The target is an acylglycerol kinase family protein from Parageobacillus toebii.

Target sequence: MKLYFIVNPAAKNGRCKKVWKRLEKVLRQKHISYEVFFTEKQGDGKRIARQIIESTSETAAIIAIGGNGTVHEIANGVFPFKHGIVGNIPAGTGNDFSRGIRIPNHPRK

Starting nanobody, numbered sequentially along the chain: QVQLVESGGGLVQAEGSLRLSCLVSGDILFTSQLGWYRQAPGKQREFVARIILEGITEYADSVRGRFTISKDNSKKTLYLQMGSLQPEDTAVYYCRLRYPYAYWGQGTQVTVSS

Modelled complex:
């Protein structure tokens, strides 16, 4: 399984950038392999997620750090591919990243 | 900290070739968005090429088929192989990294004479 992060560093008044910096430190300390991408404009989340999911047949976990808009863009980029898993780390996540990671299945509202 | 240093520019005749290099210092081997931009005198900086993922690249229409972007992770170096160069390719070429915001190199001059 390959691990990808799509981060909007400006989201939530810069909190998503700070969440990423803390998470990156933990990932490095644990020697976890990952790729990270930073969005610049609306639509980047969809474009990057689509490019990721089309680049591999392996299961890909694609984790949003950037709020609901970023999560929705990534989900749209992954759909309808079955090997993509979409996750989310909210801006309010402290140092407990295992509790903060969420995989939206079908957010209707 | 992240620093980008371009090299390989110079004067070349039309239809000639150049290979640009960008040495990236910092922790970017597995987590970076890397690309090339250029700026001709009196013009806006424009996109040339970028690497999205290993094996996934994007090109401006004006350079597609003539330029090839690549990188060497062990050397922390981004490359731009430029072929079939034309006078309108004359510009300062900049390496760009987005991590988390854009970082730019100082640029390297490419001049294509007719």
């Amino acid at each position: 399984m390959k691990l990808y992060f799509i981060v909007n560093p400006a989201a939530k008044n810069g909190r998503c950038k700070k969440v990423w910096k803390r998470l990156e430190k933990v990932l490095r300390q644990k020697h976890i392999s990952y790729e990270v991408f930073f969005t610049e404009k609306q639509g980047d989340g969809k474009r990057i997620a689509r490019q990721i999911i089309e680049s591999t047949s392996e299961t890909a976990a694609i984790i949003a750090i950037g709020g609901n808009g970023t999560v929705h863009e990534i989900a749209n980029g992954v759909f309808p591919f079955k090997h993509g898993i979409v996750g989310n780390i909210p801006a309010g996540t402290g140092n407990d990243f295992s509790r903060g990671i969420r995989i939206p299945n079908h957010p209707r509202k | 900290q992240v620093q980008l240093v371009e090299s390989g520019g110079g004067l070349v005749q039309a239809e000639g070739s150049l290979r640009l290099s960008c040495l990236v210092s910092g922790d970017i081997l597995f987590t970076s968005q890397l690309g090339w931009y250029r700026q001709a005198p009196g013009k806006q900086r424009e996109f040339v090429a970028r690497i999205i993922l290993e094996g996934i690249t994007e090109y401006a229409d004006s350079v597609r088929g003539r330029f090839t972007i690549s990188k060497d992770n062990s050397k922390k170096t981004l490359y731009l192989q430029m072929g079939s160069l034309q006078p309108e390719d004359t510009a300062v070429y900049y390496c760009r990294l987005r991590y988390p915001y854009a970082y730019w190199g100082q640029g390297t001059q490419v001049t294509v004479s007719s």

All structures and binding effects described here are computed predictions, and none has been measured.

## Candidate 1

Ile56→Thr in CDR2 and Arg98→Trp in CDR3 make the modelled interaction weaker, so the starting nanobody remains the template. Ile56 rests against target Ser55, while Arg98 forms a salt bridge with target Glu40 and hydrogen-bonds to the backbone of Phe38 and Thr39. The candidate has no reliable placement on the target. Trading that charge for a bulky ring may be costly, but the replacements cannot be judged separately.

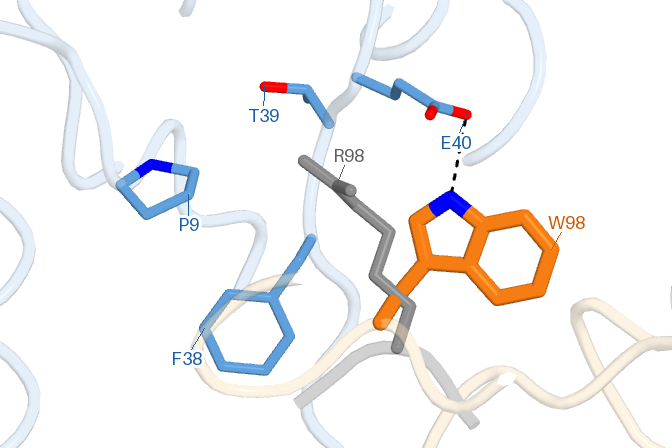
Arg98→Trp near target Pro9, Phe38, Thr39 and Glu40, with the old side chain gray, the new one orange and target residues blue. Throughout, dashed lines are the polar contacts of just the one model drawn; some don't hold up in repeat predictions, and the text doesn't count them.

## Candidate 2

With Thr31→Ser in CDR1 and Tyr101→Asp in CDR3, the modelled interaction gets much stronger. Tyr101 lies against target Pro9 and Lys17, whereas Asp101 forms a salt bridge with that lysine. Thr31 only grazes target Glu35, and Ser31 has no consistent partner. The new charge pair is the likeliest explanation, though binder Arg50 also escapes the like charge of target Arg47. Both replacements enter the template.

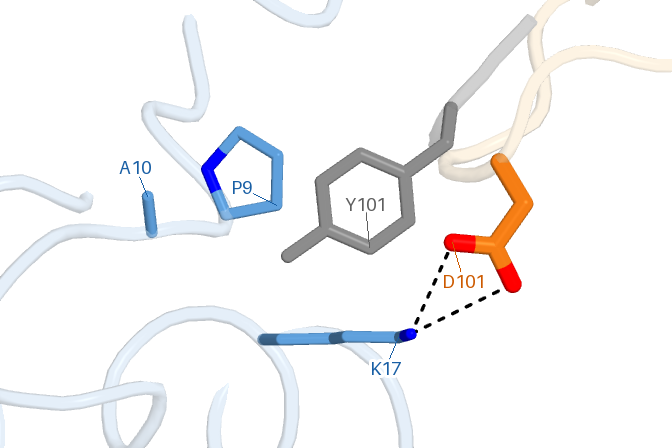
Tyr101→Asp beside target Pro9, Ala10 and Lys17.

## Candidate 3

Gln33→Thr, alone in CDR1, gives a stronger modelled interaction and is carried forward. Both side chains hydrogen-bond to the backbone of target Phe38, but threonine leans on Glu40 where glutamine leans on Phe37. The nanobody shifts: its Arg50 gains a salt bridge with target Asp44, despite approaching Lys41 and Arg47, and its Leu53 leaves target Tyr4, Glu35 and Ile52. The shorter side chain probably lets the binder settle differently while keeping the hydrogen bond.

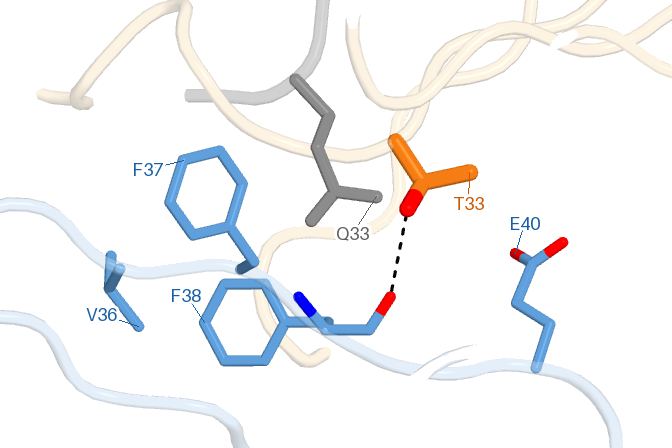
Gln33→Thr with target Val36, Phe37, Phe38 and Glu40.

## Candidate 4

Arg50→Lys, Gly55→Ile and Arg98→Lys leave the modelled interaction much weaker, and the template stands. In CDR2, Arg50 bridges target Glu40 and Asp44, but lysine reaches only Glu40. Lys98 loses its salt bridge to Glu40, and Ile55 makes fuller contact with target Gln51. Binder Thr33 also loses its backbone hydrogen bond. Arginine's broad charged group may serve these acids better than lysine's single amine.

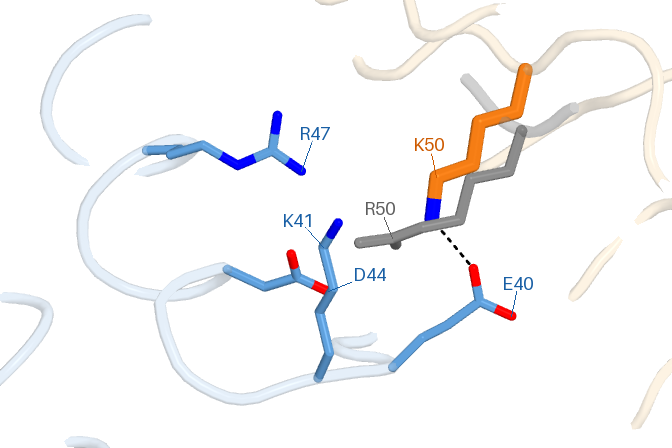
Arg50→Lys among target Glu40, Lys41, Asp44 and Arg47.

## Candidate 5

The modelled interaction weakens sharply with Thr33→Leu and Pro100→Val, so neither is kept. Leucine has no hydroxyl to bond with the target's Phe38 backbone and finds no lasting contact. In CDR3, Val100 retains target Lys17 and Phe38 but loses proline's contacts with Trp20 and Lys21. Binder Arg50 gives up its salt bridges while Leu53 returns to target Tyr4 and Glu35, suggesting that the earlier shift is partly undone.

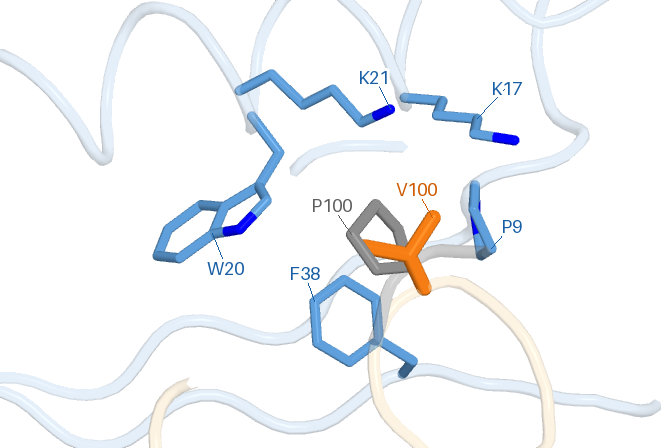
Pro100→Val near target Pro9, Lys17, Trp20, Lys21 and Phe38.

## Candidate 6

Leu53→Trp, Arg98→Tyr and Tyr99→Arg produce a far weaker modelled interaction and are discarded. In the template, Leu53 of CDR2 nestles against target Phe37, Ile48 and Gln51, Arg98 pairs with Glu40, and Tyr99 hydrogen-bonds to Glu24 while covering Val36 and Phe38. No dependable binding arrangement emerges. With both CDR2 and CDR3 disturbed, the cause could lie in either.

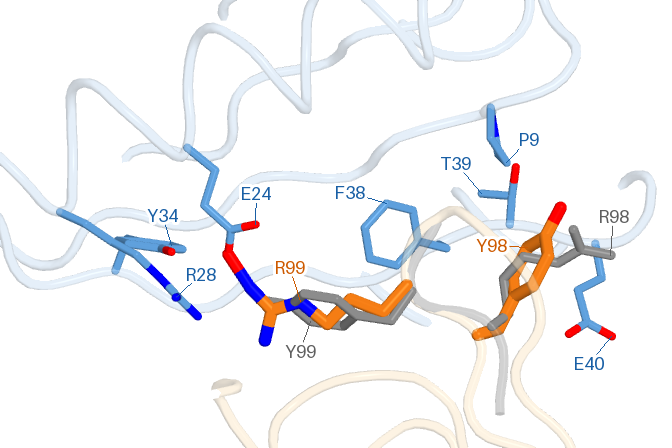
Tyr99→Arg and Arg98→Tyr with target Pro9, Glu24, Arg28, Phe38 and Glu40.

## Candidate 7

Ile28→Val in CDR1 leaves the modelled interaction essentially unchanged, and the template keeps isoleucine. Either side chain only brushes the target's Arg28, so removing a methyl group at this edge presumably matters little.

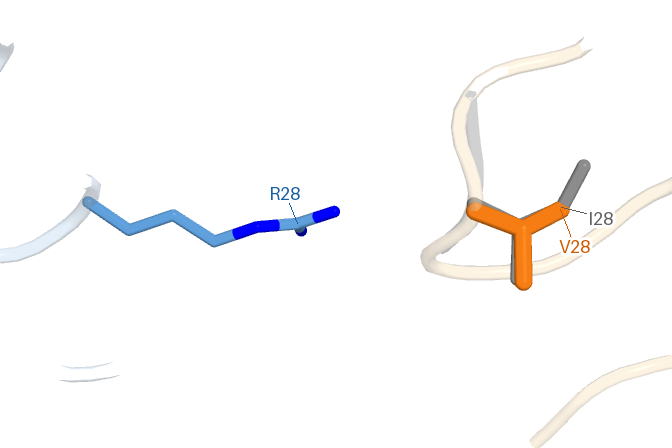
Binder Ile28→Val beside target Arg28.

## Candidate 8

Combining Ile28→Val with Arg98→Leu and Pro100→Ala strengthens the modelled interaction, and all three join the template. Leu98 gives up the salt bridge to target Glu40 but fits against Pro9, Phe38 and Glu40, so a charge is apparently dispensable here. Ala100 keeps target Lys17, Lys21 and Phe38 while losing Trp20. Since Val28 is neutral alone and still only skims the target, the gain probably comes from CDR3, where a medium-sized aliphatic side chain seems to suit the Pro9 and Phe38 patch.

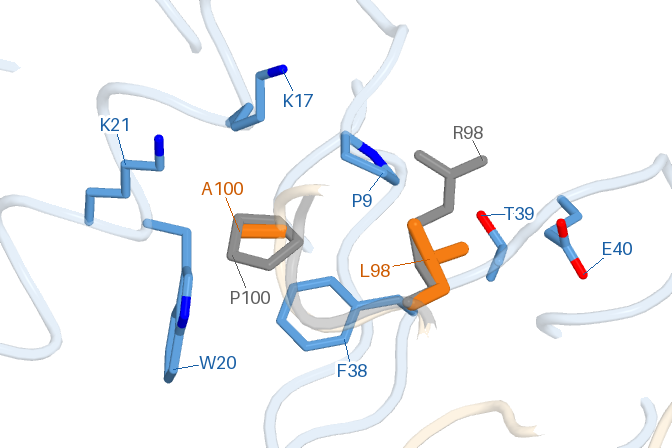
Pro100→Ala and Arg98→Leu with target Pro9, Lys17, Trp20, Lys21, Phe38 and Glu40.

## Candidate 9

After Leu98→Trp and Tyr99→Leu, the modelled interaction is much weaker and the template is retained. Trp98 hardly reaches target Phe38 and Glu40 and loses Pro9. Leu99 lacks tyrosine's hydrogen bonds to target Glu24 and Arg28, and only just meets Phe38. The binder moves, and CDR1 loses contacts too. Too much bulk at 98, the missing phenol at 99, or both could be responsible.

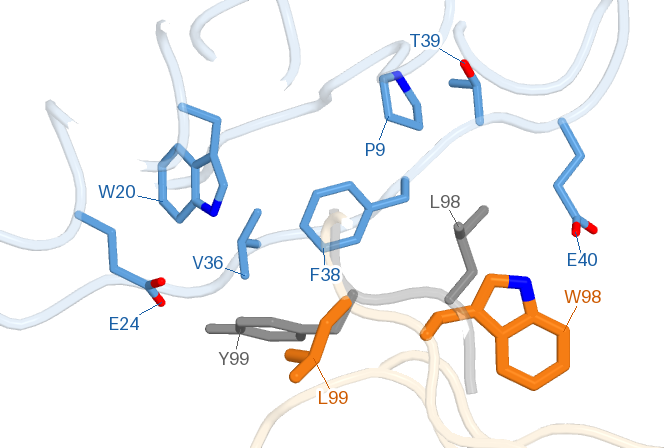
Tyr99→Leu and Leu98→Trp near target Pro9, Glu24, Val36, Phe38 and Glu40.

## Candidate 10

Asp27→Ile and Ser32→Leu, both in CDR1, greatly weaken the modelled interaction and are dropped. Asp27 holds target Arg28 through a salt bridge and a backbone hydrogen bond, while Ser32 sits just within reach of target Val36 and Phe38. The candidate's position on the target is uncertain. Leucine may crowd that strand, but the lost charge is not separated from this effect.

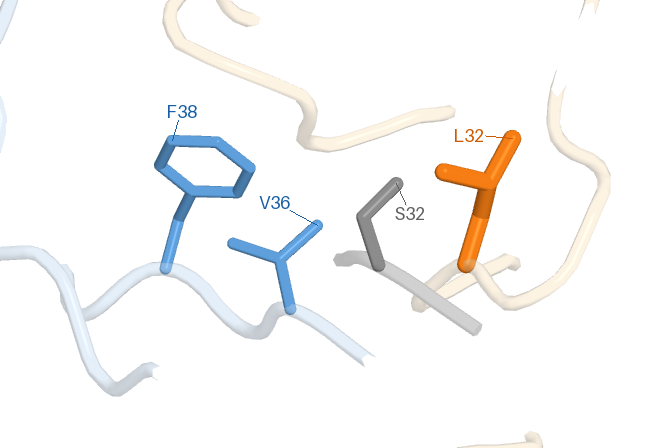
Ser32→Leu next to target Val36 and Phe38.

## Candidate 11

Asp27→Val in CDR1 and Glu54→Pro in CDR2 make the modelled interaction stronger, giving a new template. Val27 abandons aspartate's bonds to target Arg28, but neighbouring binder Val28 now settles against target Glu24 and Arg28. Pro54, like the glutamate, only grazes target Gln51. The contacts do not fully explain the gain, although proline might stiffen its loop. Asp27 now looks expendable, which casts more suspicion on Leu32 in candidate 10.

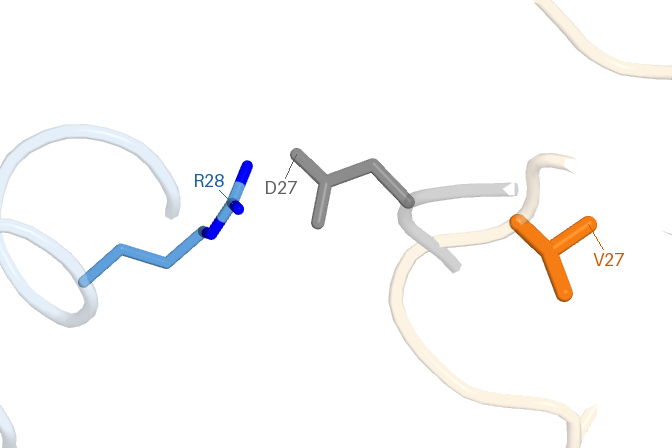
Asp27→Val beside target Arg28.

## Candidate 12

A far weaker modelled interaction follows Leu53→Ser and Leu98→Pro, and both leucines stay. Leu53 covers target Phe37 and Gln51, and Leu98 covers Pro9, Phe38 and Glu40. The candidate cannot be placed with confidence. Serine offers little nonpolar surface and proline restricts the CDR3 backbone, so either could undermine the fit.

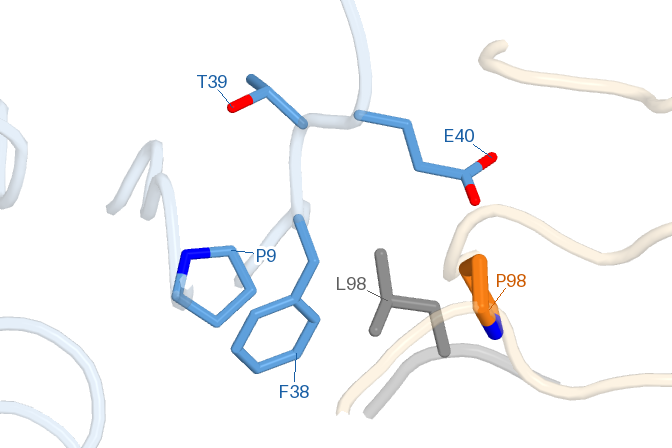
Leu98→Pro, overlaid on the template's pose, with target Pro9, Phe38, Thr39 and Glu40.

## Candidate 13

Arg96→Gln at the base of CDR3 weakens the modelled interaction, so arginine remains. Its salt bridge with target Glu40 gives way to a glancing contact, and added contact between binder Arg50 and Glu40 does not compensate. As the only replacement, it is good evidence that this position benefits from a long, positively charged side chain.

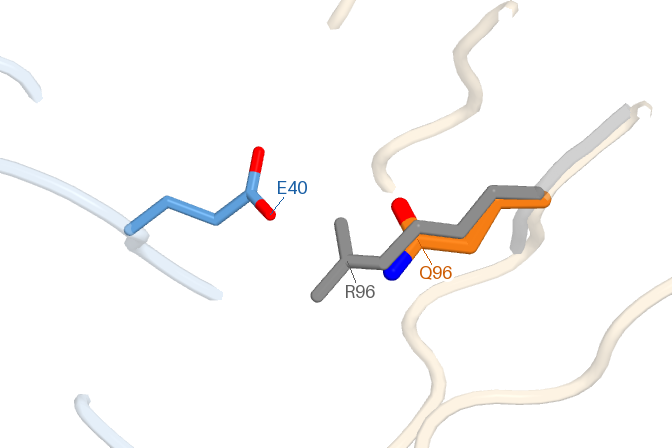
Arg96→Gln facing target Glu40.

## Candidate 14

With Leu29→Phe and Asp101→Leu, the modelled interaction becomes much weaker, and the template is unchanged. Leu29 in CDR1 lies along target Tyr34 and Glu35, while Asp101 pairs with Lys17 and Lys21. No trustworthy complex is predicted. Leucine cannot form those salt bridges, though the larger ring at 29 may also be at fault.

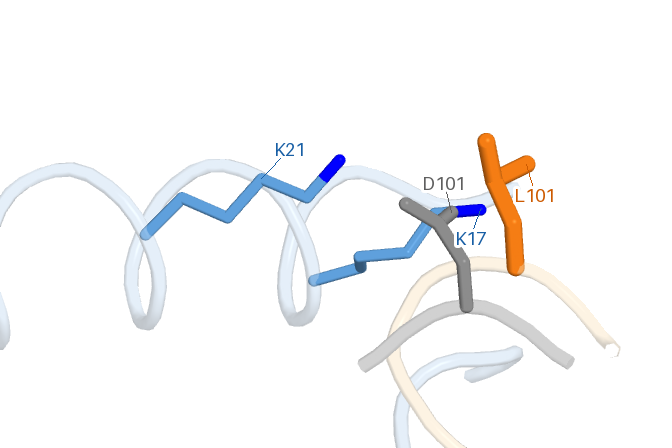
Asp101→Leu, overlaid on the template's pose, with target Lys17 and Lys21.

## Candidate 15

Val28→Tyr and Arg96→Asn yield a weaker modelled interaction and are not adopted. Tyr28 meets target Glu24 and Arg28 just as valine does, whereas Asn96 loses hold of target Glu40. Binder Glu58 gains a salt bridge with target Arg47 but also nears the like charge of Asp44. Given candidate 13, the lost arginine is the likelier cause.

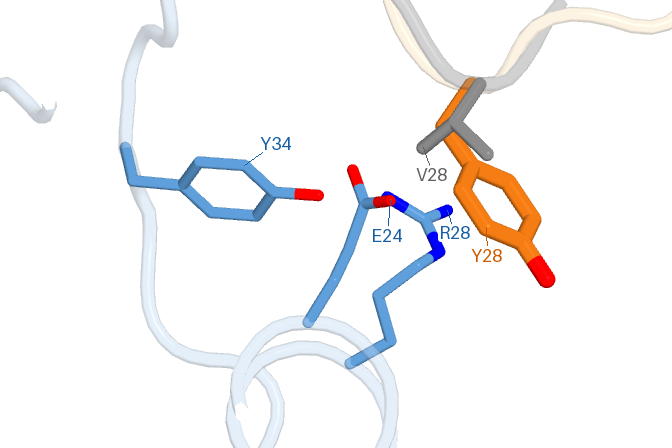
Binder Val28→Tyr near target Glu24, Arg28 and Tyr34.

## Candidate 16

Glu58→Gln in CDR2 and Tyr99→His in CDR3 weaken the modelled interaction considerably, leaving the template in place. Glu58 forms a salt bridge with target Lys41, which neutral glutamine cannot reproduce. Histidine is shorter than tyrosine and may struggle to reach target Glu24 while covering Val36 and Phe38. These remain guesses, because the candidate has no well-defined binding position.

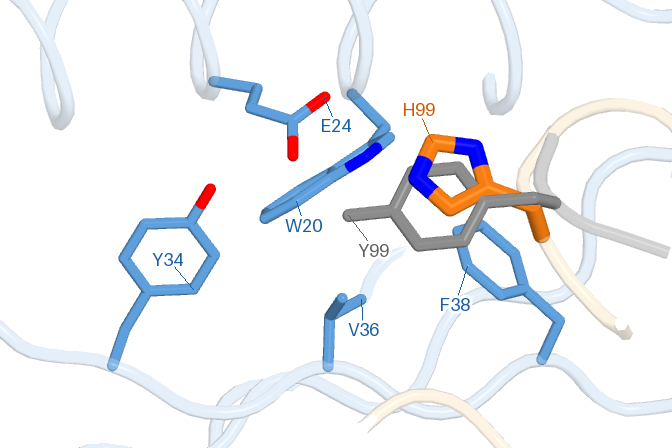
Tyr99→His with target Trp20, Glu24, Tyr34, Val36 and Phe38.

## Candidate 17

The modelled interaction is far weaker with Leu53→Phe and Tyr99→Arg, and neither is carried forward. Phe53 keeps leucine's partners, target Phe37 and Gln51. Arg99 retains only target Phe38, losing Val36 and failing to pair with Glu24 despite their opposite charges. Binder Val28 and Leu29 lose contacts as well. This suggests that tyrosine's ring and hydroxyl together help seat this side of the nanobody.

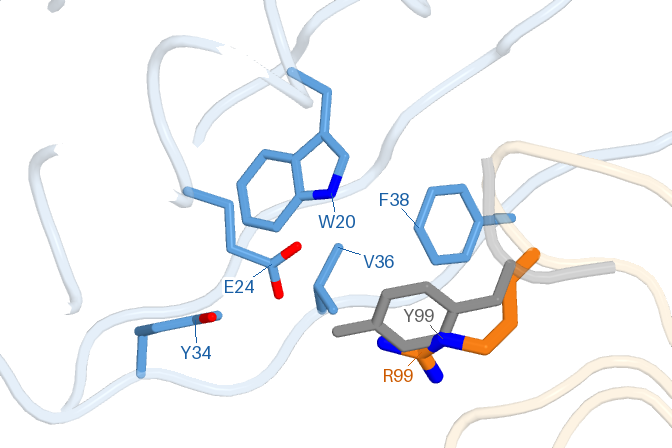
Tyr99→Arg with target Trp20, Glu24, Tyr34, Val36 and Phe38.

## Candidate 18

Leu29→Phe with Ala100→Pro makes the modelled interaction much weaker, so the template holds. Leu29 normally contacts target Tyr34 and Glu35, and Ala100 contacts Lys17, Lys21 and Phe38, but this candidate yields no credible docking. Earlier templates accommodate Pro100, and Phe29 also appears in candidate 14, so the larger ring is the stronger suspect.

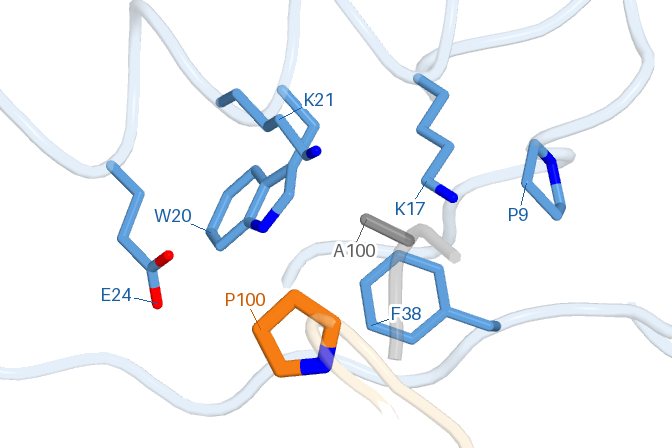
Ala100→Pro among target Pro9, Lys17, Trp20, Lys21, Glu24 and Phe38.

## Candidate 19

Val28→Ile and Ile56→Phe leave the modelled interaction about level, and the template is kept. Ile28 preserves the contacts with target Glu24 and Arg28. Phe56 stays against target Arg47 and Ile48, adds Asp44, and exchanges close packing with Gln51 for a backbone hydrogen bond. Binder Glu58 moves from target Lys41 toward Arg47 and Asp44. The gains and losses appear to cancel.

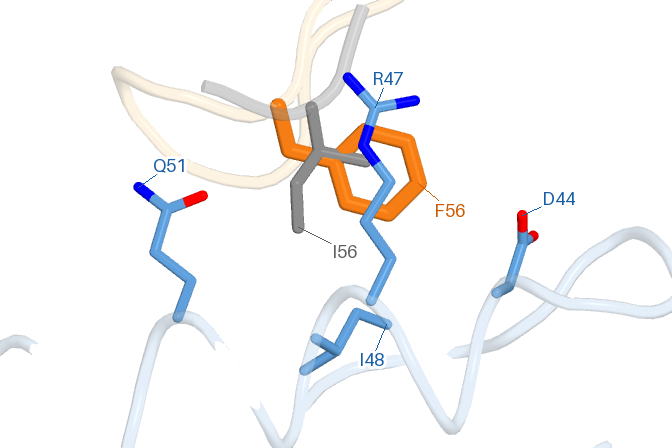
Ile56→Phe against target Asp44, Arg47, Ile48 and Gln51.

## The best design and what the target favors

Candidate 11 is the best overall, with a confidently predicted interface and a much stronger modelled interaction than the starting nanobody. It carries Asp27→Val, Ile28→Val, Thr31→Ser, Gln33→Thr, Glu54→Pro, Arg98→Leu, Pro100→Ala and Tyr101→Asp.

Final sequence: QVQLVESGGGLVQAEGSLRLSCLVSGVVLFSSTLGWYRQAPGKQREFVARIILPGITEYADSVRGRFTISKDNSKKTLYLQMGSLQPEDTAVYYCRLLYADAYWGQGTQVTVSS

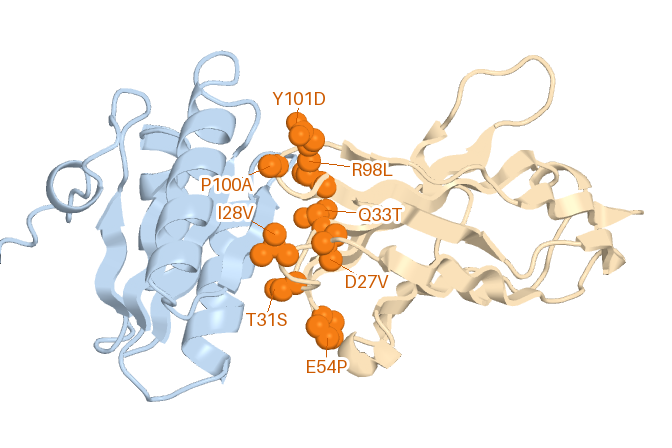
The final complex, with the target pale blue, the binder pale orange and side chains that differ from the start as orange spheres.

The predictions favor a binder that closely surrounds the target strand bearing Phe37 and Phe38. Thr33 supplies a short hydrogen-bonding side chain for the Phe38 backbone, while Leu98, Tyr99 and the small Ala100 enclose its ring, with Tyr99 also bonding to target Glu24. Binder Ile52, Leu53 and Ile56 provide nonpolar cover for target Phe37 and the helix bearing Ile48 and Gln51, and Leu29 lies along target Tyr34 and Glu35.

Around this core, the predictions favor matched charges: Arg96 for target Glu40, Arg50 for Glu40 and Asp44, Glu58 for Lys41, and Asp101 for Lys17 and Lys21. Only the benefits of Thr33 and Arg96 are isolated by single replacements, so the other preferences are inferences.

Binder position 28 tolerates valine or isoleucine, and position 56 appears to accept phenylalanine. The predictions argue against removing the charges at 96 or 101, replacing Tyr99, putting aromatic rings at 29, 53 or 98, or placing leucine at 32 or 33.